# Reading a minibinder interface, side chain by side chain

The target is a nucleotidyltransferase domain-containing protein from Thermoprotei, possibly a single domain of it. Its binding site is a largely helical surface near the N-terminus, bordered by a strand and loops.

Target sequence: MSTSRGIYRLKELNPSLDVGELSVLLGSLSSGALSITVYGSAARGKYVRGLSDVDVLVVTAGEPPCRARTFGLSLGDVNVVYMSREEFCGALTLGNQIALEAVSAGVVVFGEDPKNLCGNPPEQEKSPPVGLTPTTCGRH

Starting 78-residue minibinder: PEEYRKALAEFKEEFKKDPAKNPEFFWFYMAALEEAGEKVMSEEERKKEIKEALKLLREYAEKTGEEIEIPEFLKEAN

Here is the predicted structure of the unmutated complex.
């Protein structure tokens, strides 16, 4: 619902973070995304320019383009992890740390709050593809 | 800088498609515009984009019924 201003929340938490540069990248990730959530040090307000990465979870409506990508920006590396909705919900059930952190402390910057992606179990009856070997995209 | 300008244009286009469903593109546009420096756009270009940003903000508020405070950097457009 009120996730439309999450990018400014990141700026409040981390005044040194170039949220304009980040927004450009996030916009490019938004096609097919149900949710884009920043987790990790940036979500906790502990981003340090020159030292910290920015960690991003993209939950996709369909099959993701890959499992992970890293983008080298002026603000630092942006580490993107992709999960389909089914993979995300399975990961959350199994206690995956990325999924747990995204739900508990993540800053939602696009789309739905990830807490709401699995709150209605009747939406889909799919086995999550847990145990799949991740395919990493090249560094961008 | 061309990627930045392209992103700004794309954010505006995506927002205009469905402002109530895609408010994030407006906020991406706002964040990108706020952080844009002289390397990305001239002061004249920035003033023009600020005026368009205010227009888009009003359209968003009218369509959603949401009250939105004008960000400080947009107040500089006058």
């Amino acid at each position: 619902m009120s996730t439309s201003r999450g990018i400014y929340r990141l700026k409040e938490l981390n005044p040194s973070l170039d949220v304009g540069e980040l927004s450009v990248l996030l916009g490019s990730l938004s096609s097919g995304a149900l949710s884009i959530t920043v987790y990790g040090s940036a979500a906790r307000g502990k981003y340090v320019r020159g030292l910290s990465d920015v960690d991003v979870l993209v939950v996709t409506a369909g099959e993701p383009p890959c499992r992970a990508r890293t983008f080298g920006l002026s603000l630092g590396d942006v580490n993107v992890v992709y999960m389909s909705r089914e993979e995300f919900c399975g990961a959350l059930t199994l206690g995956n740390q990325i999924a747990l952190e995204a739900v508990s402390a993540g800053v939602v910057v696009f789309g739905e709050d990830p807490k709401n992606l699995c709150g209605n179990p009747p939406e889909q009856e799919k086995s999550p593809p847990v145990g799949l070997t991740p395919t990493t995209c090249g560094r961008h | 800088p061309e990627e930045y300008r392209k992103a700004l244009a794309e954010f505006k286009e995506e927002f205009k498609k469905d402002p109530a469903k895609n408010p994030e593109f407006f906020w991406f546009y706002m964040a990108a515009l706020e952080e844009a420096g002289e390397k990305v756009m001239s002061e004249e270009e920035r003033k023009k984009e600020i005026k368009e940003a205010l227009k888009l903000l009003r359209e968003y508020a009218e369509k959603t019924g949401e009250e939105i405070e004008i960000p400080e950097f947009l107040k500089e457009a006058n």

The binder initially sets its first two helices against a patch running from target Ser4 to Ser30, and also reaches target Phe110 and Gly111. All structures and effects on binding here are computed, and none has been tested experimentally.

## 1. A7G

Predicted affinity after A7G stands far below that of the starting design. Binder Ala7, in helix 1, rests against target Val24; with glycine, the binder cannot be placed reliably. Losing the methyl group probably costs both that contact and some helix stability. Alanine stays.

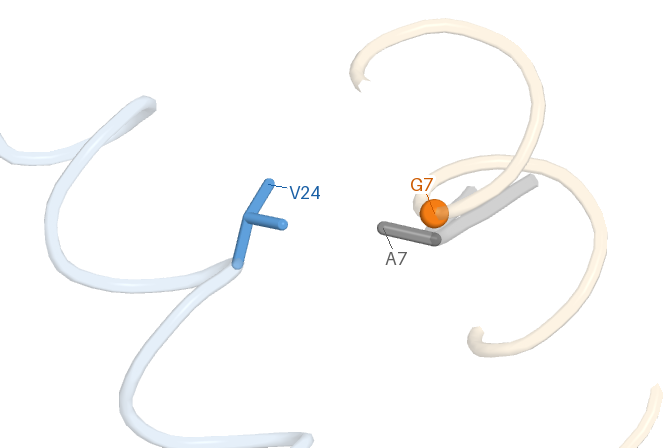
A7G beside target Val24, with the old side chain gray, the new one orange and target residues blue. Each close-up shows one of several predicted models, with close polar atoms joined by dashes; the discussion ignores those that don't recur across predictions.

## 2. M30F

The modeled effect of M30F on binding is strongly detrimental. Binder Met30, in helix 2, lies against target Tyr8 and hydrogen-bonds to it through the backbone. The variant has no dependable binding position, perhaps because a rigid ring cannot fit where flexible methionine does. Methionine stays.

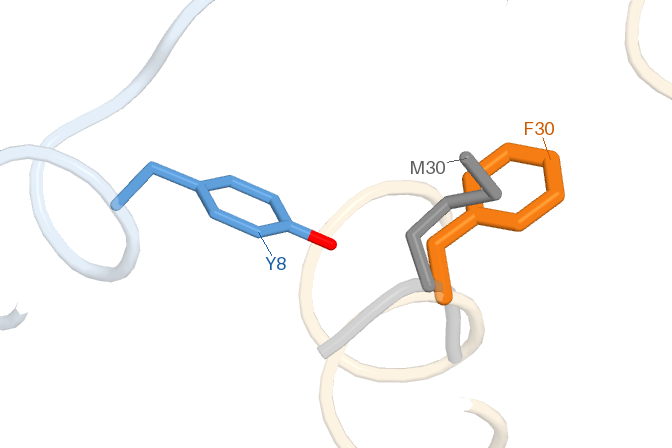
M30F with target Tyr8.

## 3. A31E

Given A31E, the variant is expected to fall far short of the starting design in binding. Binder Ala31 nestles among target Ile7, Tyr8 and Val19, with a backbone hydrogen bond to Tyr8. Glutamate leaves the docking uncertain, plausibly because this tight, nonpolar spot accommodates neither its length nor its charge. The change is dropped.

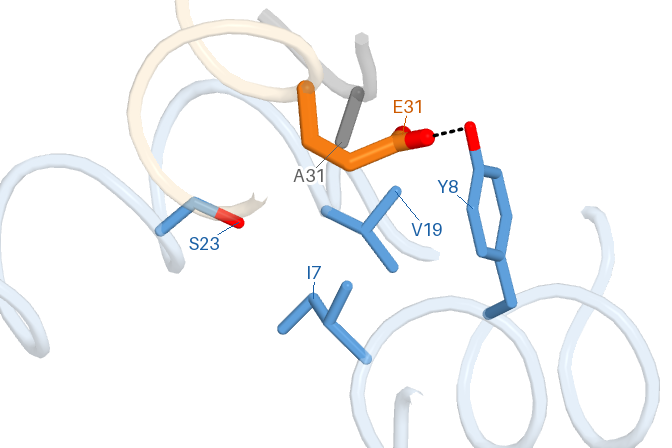
A31E among target Ile7, Tyr8, Val19 and Ser23.

## 4. A32L

The predicted consequence of A32L is strengthened binding. Binder Ala32, in helix 2, only grazes target Gly20, whereas leucine covers both Gly20 and Val24, apparently filling the room that glycine leaves. Target Ser4 also gains a contact with binder Glu24 and a hydrogen bond with binder Tyr60. This becomes the best design so far.

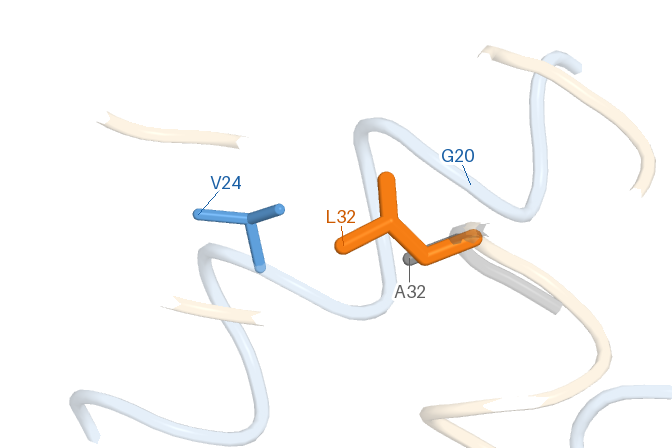
A32L with target Gly20 and Val24.

## 5. Y60R

Computed affinity after Y60R stands below that of the best design so far. In binder helix 3, arginine gives up Tyr60's hydrogen bond to target Ser4, and binder Pro23, Glu24 and Trp27 lose touch with that serine too. New contacts, from binder Glu24 to target Arg5 and binder Phe73 to target Tyr8, seemingly fail to compensate. Tyrosine stays.

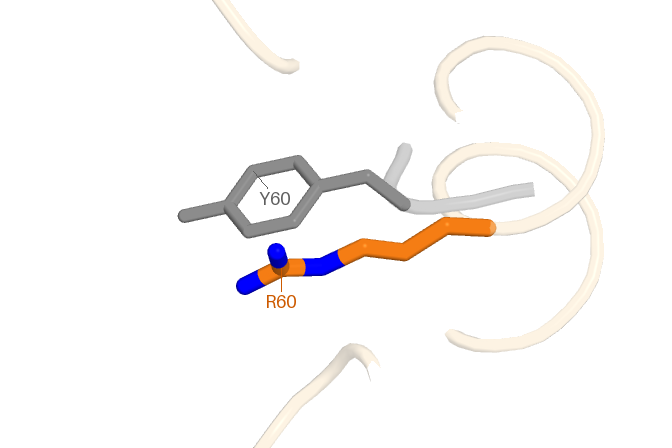
Y60R, with the old binder laid onto the new pose and no target residue close enough to draw.

## 6. A9E

The modeled effect of A9E on binding is favorable. Neither residue at this position in binder helix 1 keeps contact with the target, so the contacts do not explain the gain. Glu9 is carried forward.

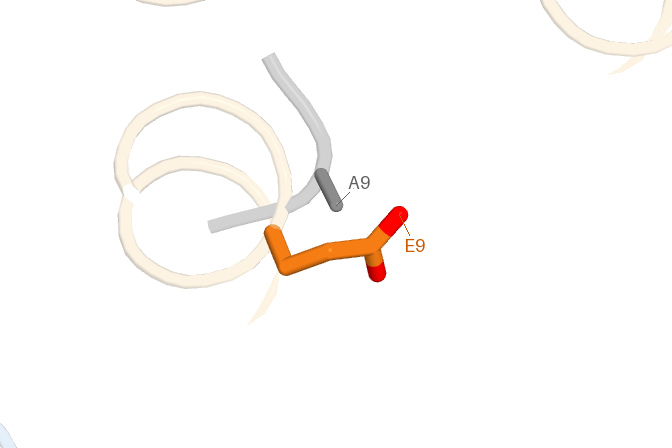
A9E, with no target residue close enough to draw.

## 7. P23Q

Given P23Q, the variant is expected to surpass the best design so far in binding. Binder Pro23, early in helix 2, touches target Ser4 but has no polar side-chain group. Glutamine keeps the contact and adds a hydrogen bond, a likely source of the gain. Gln23 is adopted.

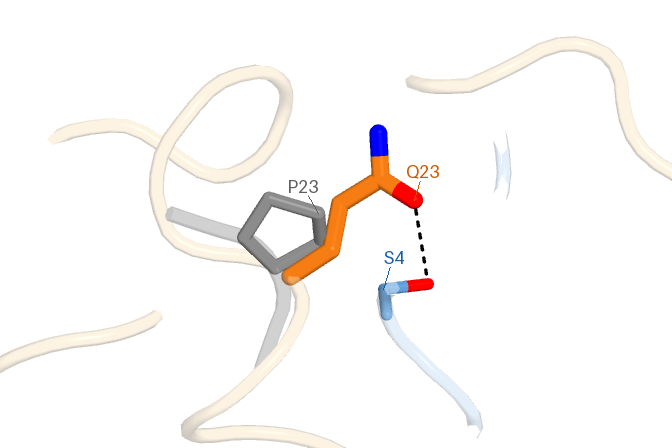
P23Q with target Ser4.

## 8. Q23N

The predicted consequence of Q23N is greatly weakened binding. Asparagine offers the same amide on a chain one carbon shorter, and loses both the contact and the hydrogen bond with target Ser4. Binder Phe28 also parts from target Ile7. Reach seems to matter, and glutamine stays.

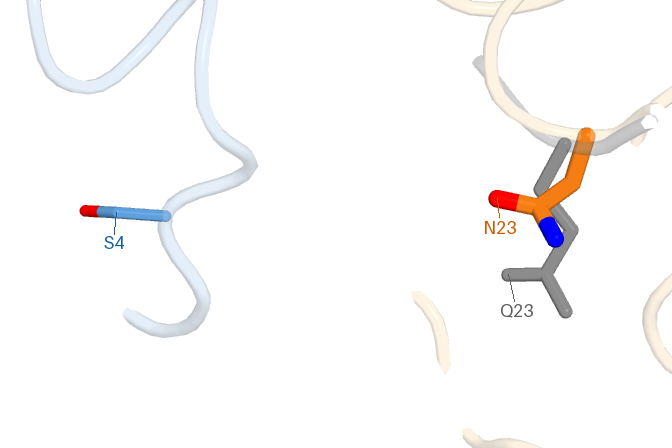
Q23N with target Ser4.

## 9. P1N and E3P

Predicted affinity after P1N and E3P stands above that of the best design so far. Neither binder position engages the target, before or after. Proline can suit the first turn of a helix, but the contacts offer no explanation and neither change can be credited alone. Both are kept.

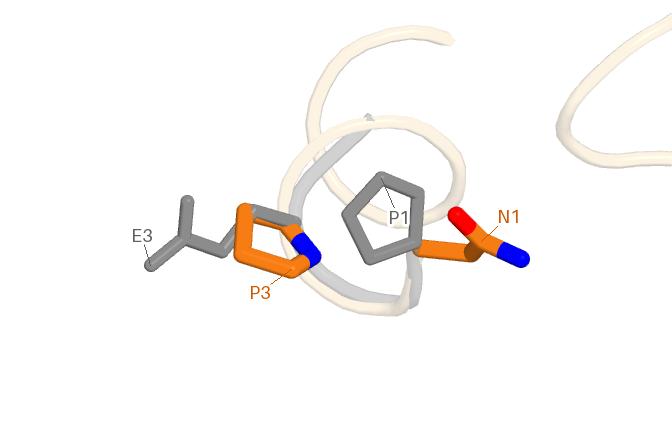
P1N and E3P, with no target residue close enough to draw.

## 10. Q23H

The modeled effect of Q23H on binding is detrimental. Histidine still touches target Ser4 but lacks the hydrogen bond made by binder Gln23. Its ring may be less able to aim a polar atom at the serine. Glutamine remains.

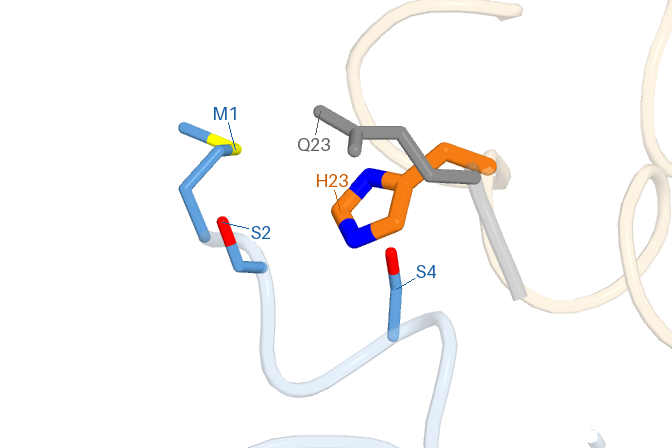
Q23H with target Met1, Ser2 and Ser4.

## 11. W27D and L32V

Given W27D and L32V, the variant is expected to fall short of the best design so far in binding. Binder Trp27 spreads over target Ser4, Arg5 and Tyr8, while aspartate merely brushes Ile7 and Tyr8. Binder Val32 keeps target Gly20 but misses Val24. Binder Gln23 and Glu24 also leave target Ser4, although Glu24 gains a salt bridge to Arg5. Both smaller side chains cover less surface, so either could be responsible. Neither is kept.

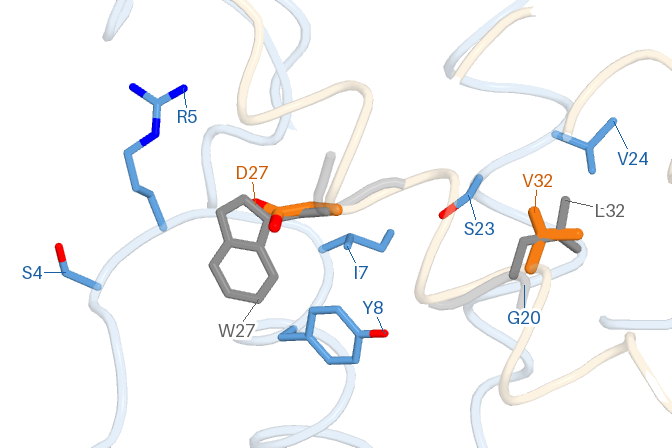
W27D and L32V with target residues including Ser4, Arg5, Tyr8, Gly20 and Val24.

## 12. I50L

The predicted consequence of I50L is stronger binding. Neither side chain at this position in binder helix 3 holds a target contact. Leucine generally suits helices better than isoleucine, so an effect on the binder's own fold is possible, though only a guess. Leu50 is carried forward.

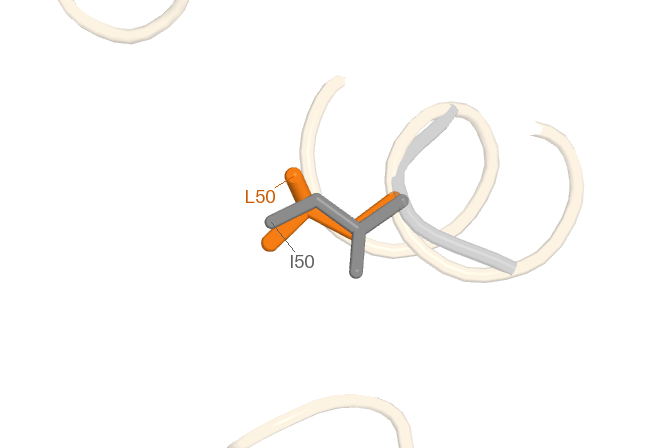
I50L, with no target residue close enough to draw.

## 13. E66I

Computed affinity after E66I stands far below that of the best design so far. Binder Glu66 reaches from a loop to form a salt bridge with target Arg5, which nonpolar isoleucine cannot do. Binder Tyr4 also loses target Val24, so the cost may extend beyond the charge pair. Glutamate stays.

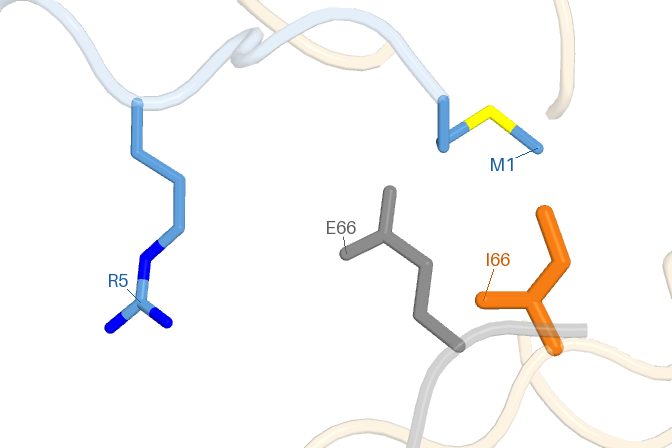
E66I with target Met1 and Arg5.

## 14. Q23E and L32G

The modeled effect of Q23E with L32G is strongly detrimental. Binder residue 23 abandons target Ser4 for Met1, hydrogen-bonding to its backbone. Binder Gly32 loses target Val24 and scarcely meets Gly20. The salt bridge from binder Glu66 to target Arg5 disappears, while a few contacts form around target Asp18, Gly20 and Val24. This trial cannot divide the blame, and both changes are dropped.

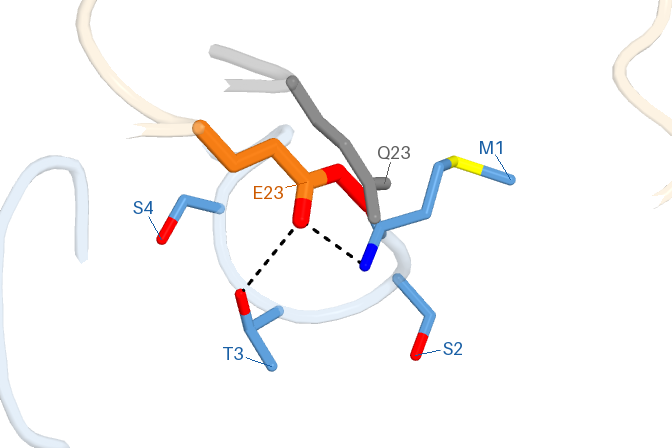
Q23E with target Met1, Ser2, Thr3 and Ser4.

## 15. E34P and E35D

Given E34P and E35D, the variant is expected to bind less well than the best design so far. Proline, which tends to disrupt helices, removes binder Glu34's hydrogen bond to target Tyr8. The shorter Asp35 loses the salt bridge to target Lys11 and the contacts with Val19 and Gly20, yet stays near the like charge of Asp18. Binder Ala31 also loses target Tyr8, and contacts appear with target Pro129 and Leu132. The two effects cannot be separated, and neither change is kept.

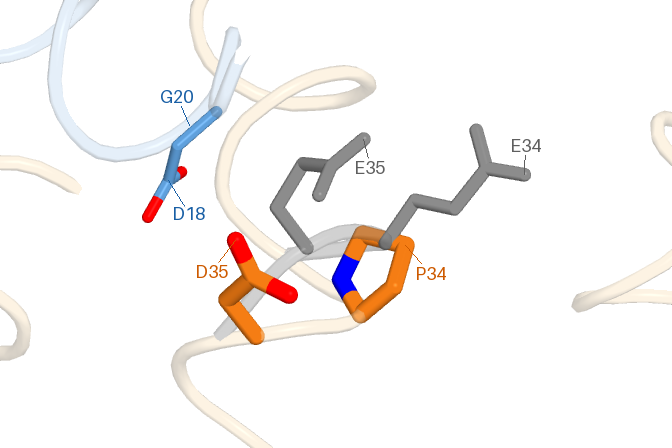
E34P and E35D near target Asp18 and Gly20, with the old binder laid onto the new pose.

## 16. E67I

The predicted consequence of E67I is essentially preserved binding. Binder Glu67, in a loop, only skims target Arg5, and isoleucine makes no lasting contact. The neighboring Glu66 loses its salt bridge too, which suggests that this bridge alone does not explain trial 13. The change is not adopted.

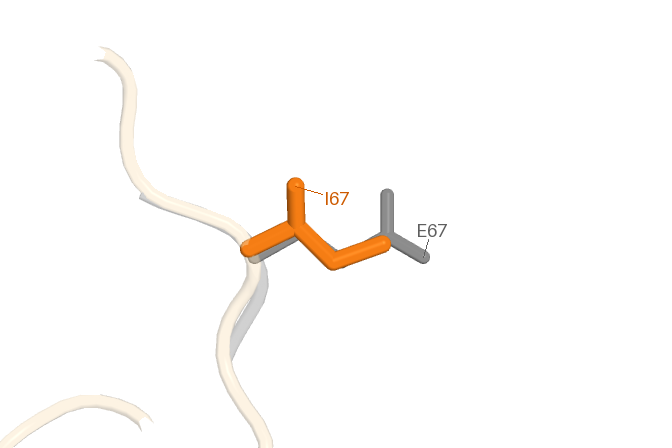
E67I, with no target residue close enough to draw.

## 17. F28N

Predicted affinity after F28N stands about level with that of the best design so far. Binder Phe28 contacts target Ile7, Ser23, Leu26, Gly27 and Phe110. Asparagine keeps Ile7 and Phe110 and hydrogen-bonds to Ser23 and the Val109 backbone. Binder Phe11 gains target Phe110, while binder Gln23 and Ala31 lose target Ser4 and Val19, respectively. The new interactions may offset the losses, but phenylalanine is retained.

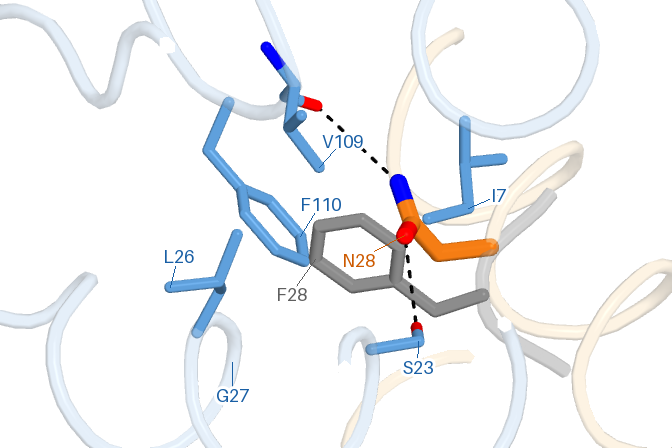
F28N among target Ile7, Ser23, Leu26, Gly27, Val109 and Phe110.

## 18. Q23E

The modeled effect of Q23E alone is detrimental. Binder Glu23 keeps both the contact and the hydrogen bond with target Ser4, so the contacts do not explain the drop; a charge may be costlier to shield from water. The loss is smaller than in trial 14, implying that L32G contributed there. Glutamine stays.

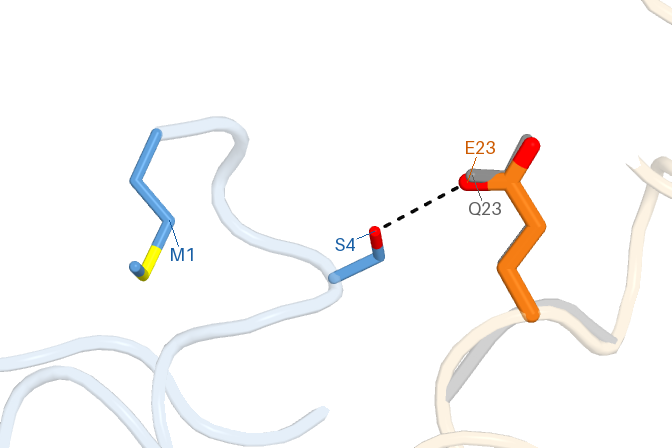
Q23E with target Met1 and Ser4.

## 19. Y60W

Given Y60W, the variant is expected to fall short of the best design so far in binding. By now binder Tyr60 only lightly touches target Ser4 and Arg5. Tryptophan keeps neither contact, and binder Glu66 loses its bridge to Arg5. Like arginine, it may disturb the arrangement of nearby residues. Tyrosine stays.

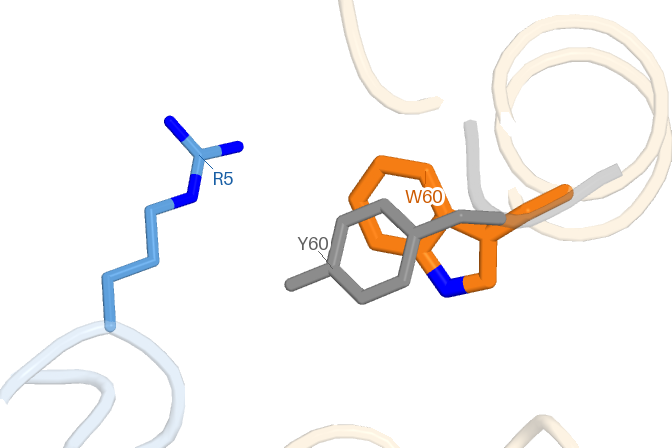
Y60W near target Arg5, with the old binder laid onto the new pose.

## What this target wants from a binder

The best design overall comes from trial 12 and carries P1N, E3P, A9E, P23Q, A32L and I50L. It is predicted to bind far better than the start, with a confidently modeled interface.

Final sequence: NEPYRKALEEFKEEFKKDPAKNQEFFWFYMALLEEAGEKVMSEEERKKELKEALKLLREYAEKTGEEIEIPEFLKEAN

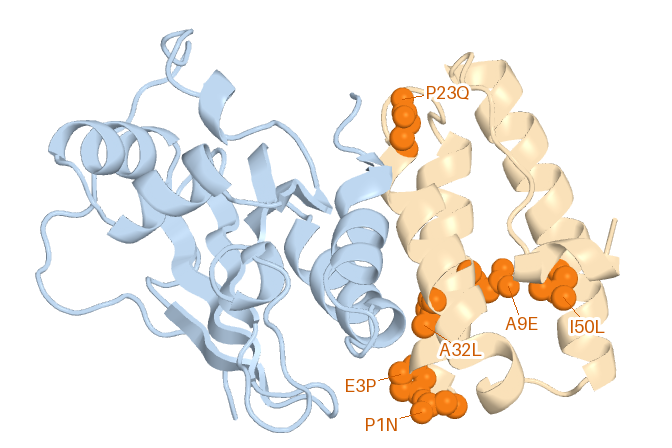
The final complex, with the target pale blue, the binder pale orange and side chains that differ from the start as orange spheres.

Binder helix 2 carries most of the interface, supported by Tyr4, Ala7 and Phe11 in helix 1. The predictions favor alanine at binder position 7 against target Val24, alanine at 31 among target Ile7, Tyr8 and Val19, and leucine at 32 over target Gly20 and Val24. Beside target Tyr8, they prefer flexible Met30 to phenylalanine. Position 28 accepts either phenylalanine or a hydrogen-bonding asparagine.

Near target Ser4 and Arg5, the predictions favor a long, neutral amide at binder position 23, tyrosine at 60 and glutamate at 66. They also support keeping binder Trp27, Glu34 and Glu35 facing target Tyr8 and Lys11, though these were changed only in pairs. The favored residues at 1, 3, 9 and 50 lie outside the interface, and their benefit is unexplained.

The predictions argue against glycine at 7 or 32, a bulky charge at 31, and a shorter, ring-shaped or acidic replacement for Gln23.